# Nanobody mutations against the YciI family protein from Maritalea

## The target surface and the starting binder

The target was a YciI family protein from Maritalea, and the binder was a nanobody.

Target sequence: MKNFFVDLEYVVPLKEAEKHFDAHMEFVETGYEKGYFVTTGPKVPRTGGVIFAKAEDRAEFEAFCATDPFVIEGVAKITITEFIARRVIDDAGGTFARPK

Starting binder sequence: QVQLQESGGGVVGPGGSLRLACAFSGRAAGARLMAWFRQTPGEERDFVAAISLEDGKTSYGDFVEGRFTITRDNAKNTVNLQMNFLKPEDTADYYCAAINIDSSGELLIYWGQGTQVTVSS

The binder covered a face of the target built mainly from helical residues between Arg58 and Glu73, the strand from Lys77 to Ile80, and nearby His20, Ala23 and Asp57. Much of this face was nonpolar, with Ala63, Ala66, Val71, Ile72 and Ile78 exposed to the binder. Acidic residues, including Asp57, Glu60, Glu62 and Glu73, were set around and among them.

The binder reached this face with its three variable loops (CDRs) and part of its framework. Framework residues Phe37, Arg45 and Trp111 rested on target Ile72, while CDR3 ran beside the target strand. Numbering is sequential along each chain.

Structures and outcomes alike were computed, taken from a model's view of the interface; nothing was measured. Each mutant was compared with the running best, which at first was the starting binder.

## Leucine 107 to serine

Leu107, in CDR3, lay against target Ala66 and Ile78, and its backbone hydrogen-bonded to the backbone of Ile78. The mutation put a small polar side chain there.

The mutant bearing serine 107 was predicted to stick to the target worse than the running best, which stayed unchanged. The model gave no dependable placement for the mutant, so its new contacts could not be read. A likely reason is that serine offered too little nonpolar surface to this greasy patch.

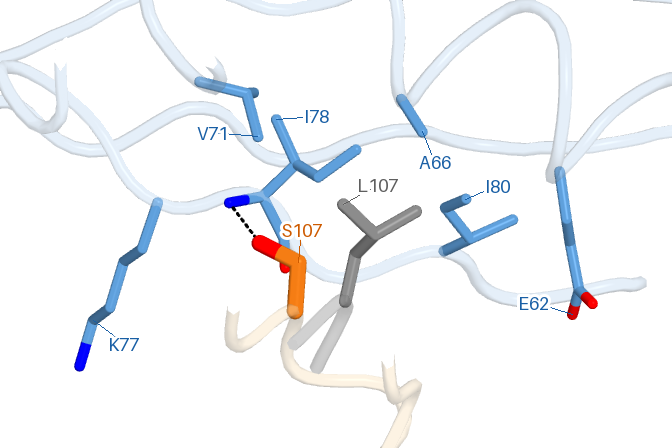
Leucine 107 to serine, with the old side chain in gray, the new one in orange, and target residues including Ala66, Ile78 and Ile80 in blue. These views use one predicted model apiece and draw its polar contacts as dashes; the text counts only contacts that most of the models share.

## Serine 52 to threonine

Ser52, in CDR2, only grazed target Ala59. Threonine kept the hydroxyl and added a methyl group.

On the matter of threonine 52, predicted binding was essentially unaffected, and the running best was retained. The new side chain still did no more than graze Ala59, so the extra methyl probably found little to rest against in this pose.

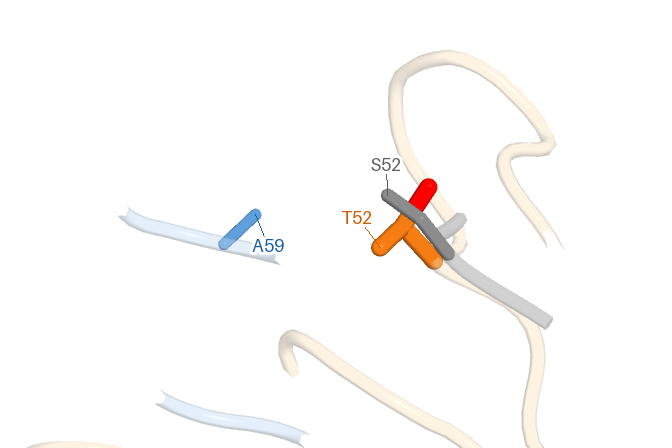
Serine 52 to threonine, shown with target Ala59.

## Aspartate 55 to serine

Asp55, also in CDR2, sat close to target Asp57, placing two negative charges near each other. Serine removed the binder's charge but stayed polar.

Following this mutation, the complex was predicted to be more stable, and the mutant became the running best. Ser55 itself held no steady contact with the target; elsewhere, the binder's Glu106 came to lie along target Lys77. Relief of the repulsion with Asp57 is the likeliest reason for the gain.

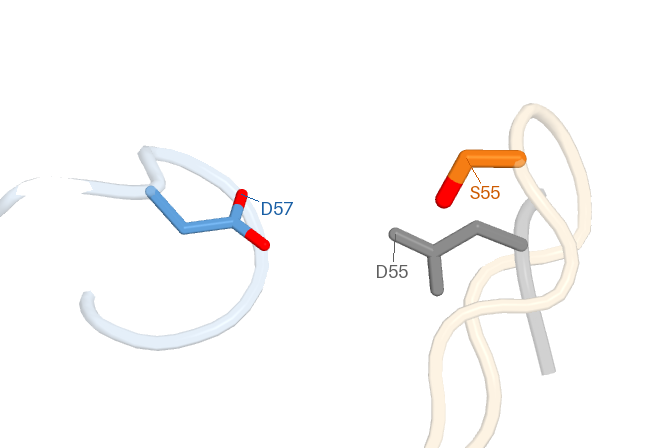
Aspartate 55 to serine, shown with target Asp57.

## Glycine 105 to arginine

Gly105, in CDR3, had no side chain to offer, but its backbone hydrogen-bonded to the backbone of target Ile80. Arginine added a long, positively charged side chain.

The arginine 105 mutant was expected to stick to the target worse than the running best, so it was not carried forward. The binder settled in a different pose, where Arg105 rested on target Thr30 and formed a salt bridge with Glu33. Attraction to that acidic residue may have helped draw the binder away from its original site.

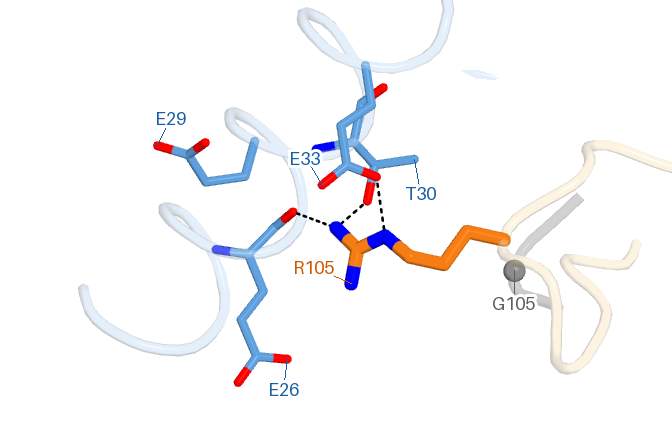
Glycine 105 to arginine, with the old binder laid onto the new pose, near target Glu26, Glu29, Thr30 and Glu33.

## Glycine 105 to methionine

The same glycine, still joined to Ile80 through its backbone, was next replaced by methionine, which is long, flexible and nonpolar.

On the matter of methionine 105, predicted binding suffered badly, and the running best stood. The modelled pose was too uncertain to show what the new residue touched. Methionine's bulk may have disturbed the loop, but the contacts cannot confirm it.

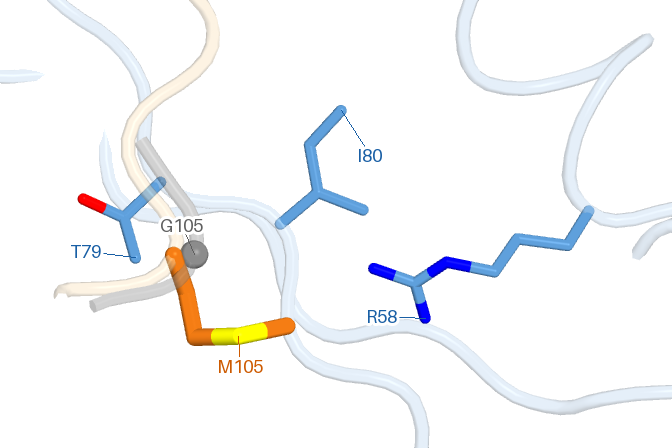
Glycine 105 to methionine, shown with target Arg58, Thr79 and Ile80.

## Serine 104 to glutamine

Ser104, next along CDR3, made only marginal contact with target Thr79. Glutamine was longer but remained polar and uncharged.

Following this mutation, the complex was predicted to be about equally stable, and the running best was kept. Gln104 also just skimmed Thr79. The position probably lay too far toward the edge for the added length to matter.

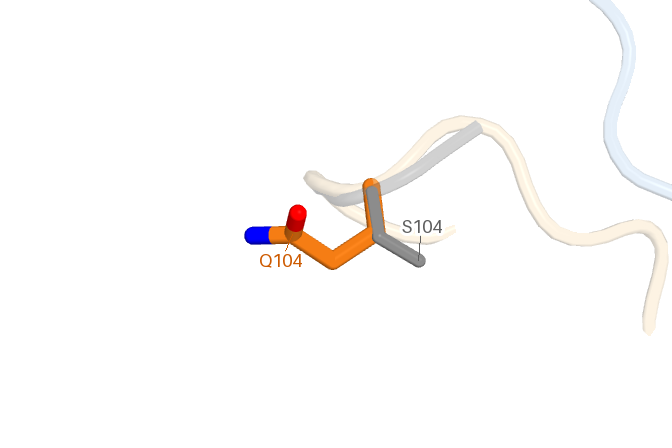
Serine 104 to glutamine, with no target residue close enough to be drawn.

## Leucine 33 to alanine

Leu33, in CDR1, lay against target Ala59, Glu62 and Ala63. Alanine kept the nonpolar character but cut the side chain short.

The alanine 33 mutant was predicted to stick to the target better than the running best, and it took that place. Ala33 itself only brushed Ala59 and Ala63. Around it, Ser55 gained a hydrogen bond to target Asp57, Ile99 reached Ala63 and Leu107 reached Glu62, while Lys57 lost its salt bridge with Asp57. The smaller residue may have let neighboring loops settle closer.

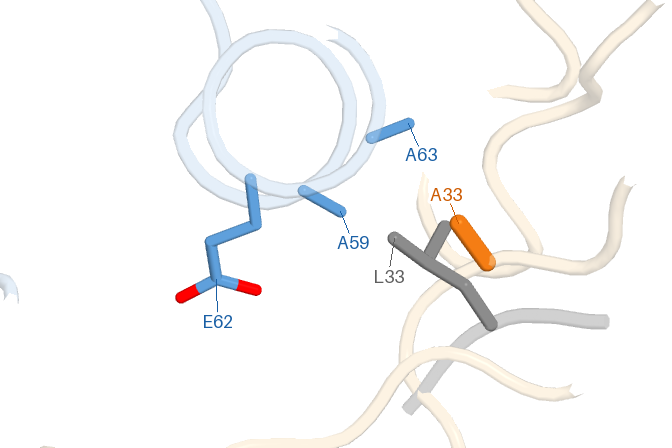
Leucine 33 to alanine, shown with target Ala59, Glu62 and Ala63.

## Serine 52 to lysine

In the new running best, Ser52 skimmed target Asp57, Ala59 and Glu60. Lysine brought length and a positive charge to this partly acidic spot.

On the matter of lysine 52, predicted binding suffered greatly, and the mutant was set aside. Lys52 lay against Ala59 but formed no salt bridge with either acidic neighbor. Ser55 lost its hydrogen bond to Asp57, and Leu107 lost contact with Glu62 and Ile80. The long side chain was probably too large to fit without disturbing the residues around it.

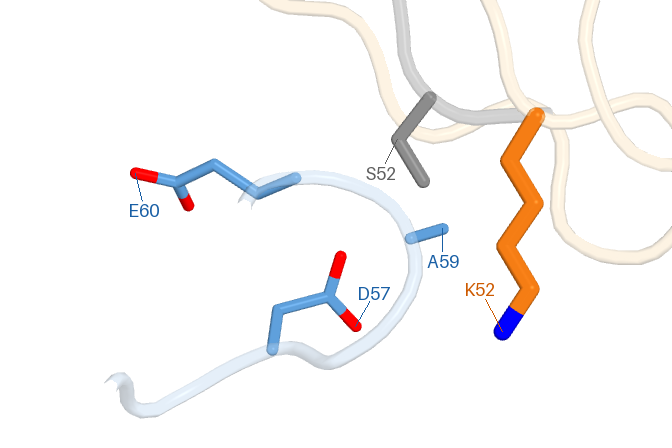
Serine 52 to lysine, shown with target Asp57, Ala59 and Glu60.

## Serine 104 to isoleucine

Ser104 still met target Thr79 only in passing. Isoleucine replaced its small polar side chain with a bulkier, nonpolar one.

Following this mutation, the complex was expected to be about as stable as before, and the running best did not change. Ile104 had the same slight contact with Thr79. With so little target surface within reach, the change in polarity probably had little to act on.

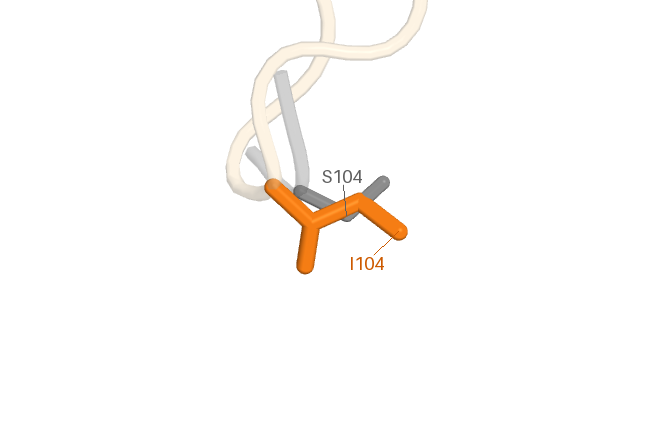
Serine 104 to isoleucine, with no target residue close enough to be drawn.

## Serine 52 to threonine, on the current background

The earlier threonine mutation was repeated, now in a binder carrying Ser55 and Ala33. Here Ser52 skimmed target Asp57, Ala59 and Glu60.

The threonine 52 mutant was predicted to stick to the target far better than the running best, and it replaced it. Thr52 now lay firmly against Ala59 and Glu60. Its added methyl probably filled space that serine had left open. The same mutation had made no real difference before, so its benefit depended on the background, though no mutant showed which earlier change mattered.

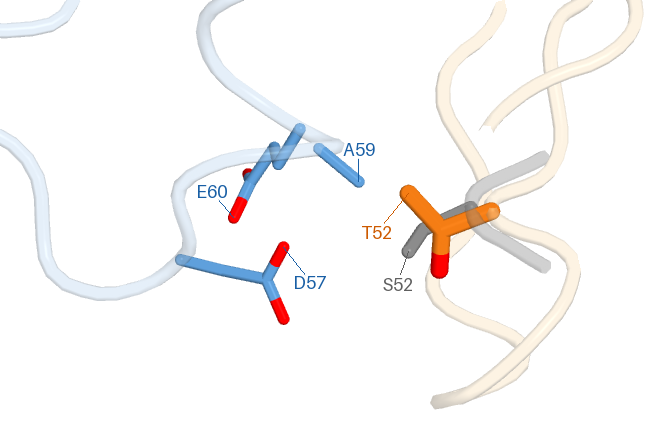
Serine 52 to threonine on the newer background, shown with target Asp57, Ala59 and Glu60.

## Glycine 105 to glutamine

Gly105 still held the backbone of target Ile80 through its own backbone. Glutamine added a long, polar, uncharged side chain.

On the matter of glutamine 105, predicted binding was almost unaffected, and the running best remained. The backbone bond persisted, and Gln105 added a hydrogen bond to target Arg58. That bond may have done no more than offset the cost of placing a larger side chain.

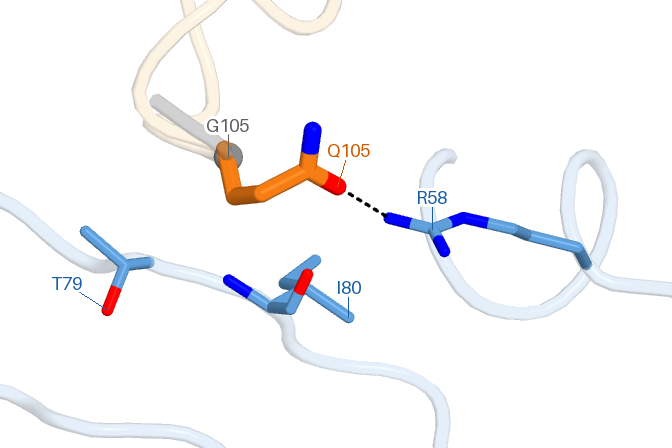
Glycine 105 to glutamine, shown with target Arg58, Thr79 and Ile80.

## Leucine 107 to tryptophan

Leu107 now touched target Glu62, Cys65, Ala66, Ile78 and Ile80, and kept its backbone bond to Ile78. Tryptophan was also largely nonpolar, but much bulkier and aromatic.

Following this mutation, the complex was predicted to be far less stable, and the mutant was dropped. No trustworthy pose emerged from which to read contacts. Tryptophan was probably too large for the space leucine had occupied.

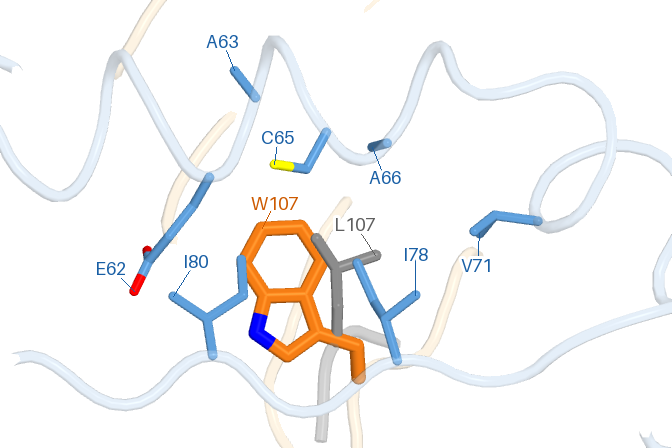
Leucine 107 to tryptophan, shown with target residues including Glu62, Cys65, Ala66, Ile78 and Ile80.

## Isoleucine 101 to histidine

Ile101, in CDR3, lay against target Glu62. Histidine exchanged its nonpolar side chain for a polar aromatic ring.

The histidine 101 mutant was predicted to stick to the target about as well as the running best, which was kept. His101 touched Arg58 and Glu62 and hydrogen-bonded to Glu62, while Lys57 came to rest on Glu60. In return, Arg32 lost its salt bridge with Glu62 and its close approach to Arg58, and Ser55 lost its bond to Asp57. These gains and losses plausibly balanced.

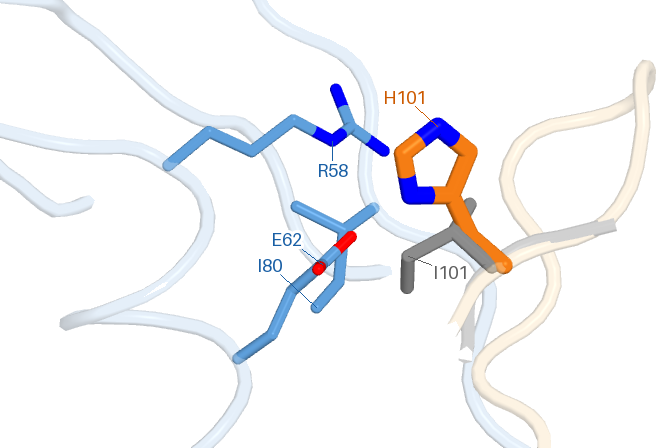
Isoleucine 101 to histidine, shown with target Arg58, Glu62 and Ile80.

## Glycine 105 to isoleucine

Gly105, with its backbone bond to target Ile80 intact, was replaced by isoleucine, a branched nonpolar residue.

On the matter of isoleucine 105, predicted binding suffered, and the running best held. The backbone bond survived, and Ile105 gained contact with target Thr79. The contacts alone do not explain the loss; crowding by the branched side chain is one possibility.

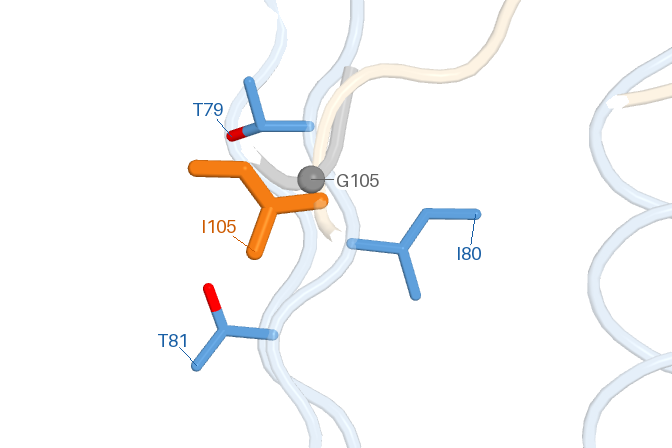
Glycine 105 to isoleucine, shown with target Thr79, Ile80 and Thr81.

## Lysine 57 to arginine

Lys57, in CDR2, lay along target Asp57 and formed a salt bridge with Glu60. Arginine kept the positive charge on a larger head group.

Following this mutation, the complex was modelled as about equally stable, so the running best was unchanged. Arg57 kept both interactions and also lay against Glu60. Conserving the charge probably conserved most of what this position contributed.

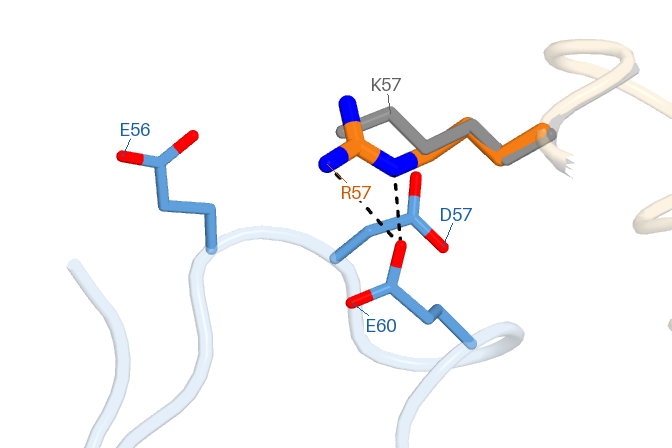
Lysine 57 to arginine, shown with target Glu56, Asp57 and Glu60.

## Glycine 105 to serine

Serine gave Gly105, still bonded to target Ile80 through its backbone, a small polar side chain.

The serine 105 mutant was expected to stick to the target about as well as the running best, which was not replaced. The backbone bond remained, and the side chain added no notable contact. Serine was probably small enough to be accommodated without gaining anything.

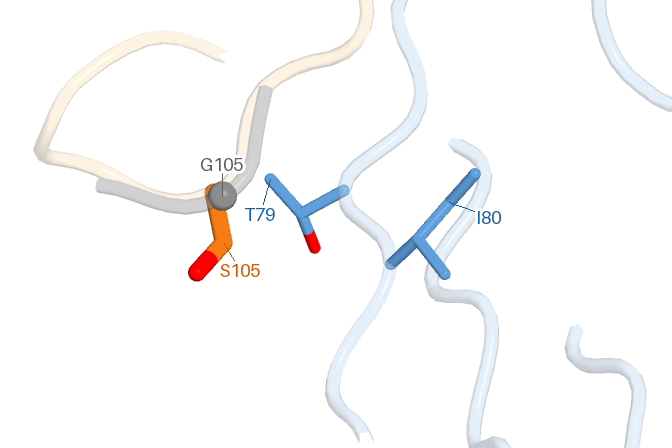
Glycine 105 to serine, shown with target Thr79 and Ile80.

## Glycine 105 to proline

Proline replaced flexible Gly105, again at the backbone bond to target Ile80, with a rigid ring.

On the matter of proline 105, predicted binding suffered, and the mutant was not adopted. The bond to Ile80 was still modelled. Nearby, Asn100 gained contact and a hydrogen bond with target Glu62, while Ile101 lost its contact there. Proline's rigidity may have shifted the loop unfavorably.

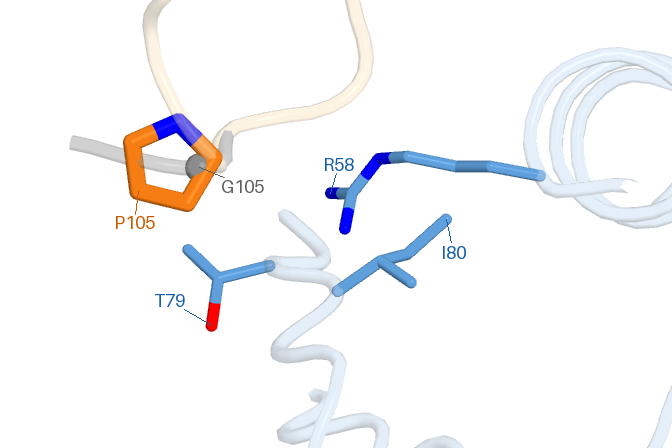
Glycine 105 to proline, shown with target Arg58, Thr79 and Ile80.

## The best design overall

The best design carried three mutations: aspartate 55 to serine, leucine 33 to alanine and serine 52 to threonine. Its predicted binding was far better than that of the starting binder, and its modelled interface was confident.

Final binder sequence: QVQLQESGGGVVGPGGSLRLACAFSGRAAGARAMAWFRQTPGEERDFVAAITLESGKTSYGDFVEGRFTITRDNAKNTVNLQMNFLKPEDTADYYCAAINIDSSGELLIYWGQGTQVTVSS

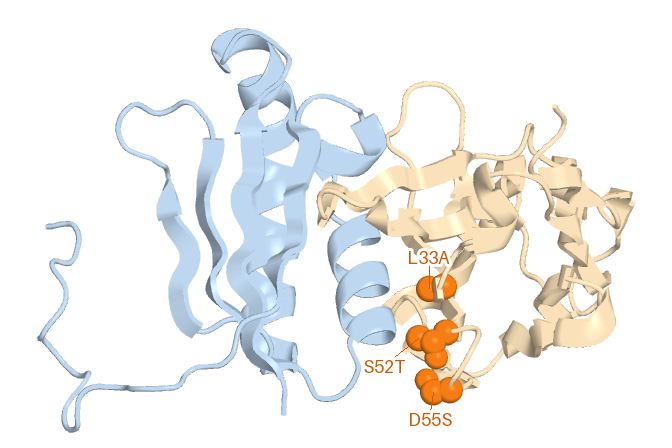
The whole final complex, with the target in pale blue, the binder in pale orange, and the side chains that differ from the start as orange spheres.

## What this target wants from a binder

The predictions favor a medium-sized nonpolar side chain at binder position 107, facing target Ala66, Ile78 and Ile80. Leucine served there; serine and tryptophan both did worse. Ile99 and Ile109 extended this nonpolar contact, as did framework Phe37 and Trp111, though none of these four was varied.

Beside target Asp57, Ala59 and Glu60, the predictions favor compact CDR2 residues: uncharged serine rather than aspartate at 55, and threonine rather than lysine at 52. Threonine's advantage appeared only after positions 55 and 33 had changed. Alanine was favored over leucine at 33, even though it touched less of the target itself.

A positive charge at 57 suited the acidic surroundings, as either lysine or arginine. Position 101 accepted isoleucine or histidine, and position 104 seemed to matter little.

Position 105 is best kept as glycine, with serine and glutamine as comparable alternatives. Arginine, isoleucine, proline and especially methionine are best avoided there. Keeping the backbone bond to Ile80 was not enough by itself, since the isoleucine and proline mutants kept it and were still predicted to bind worse.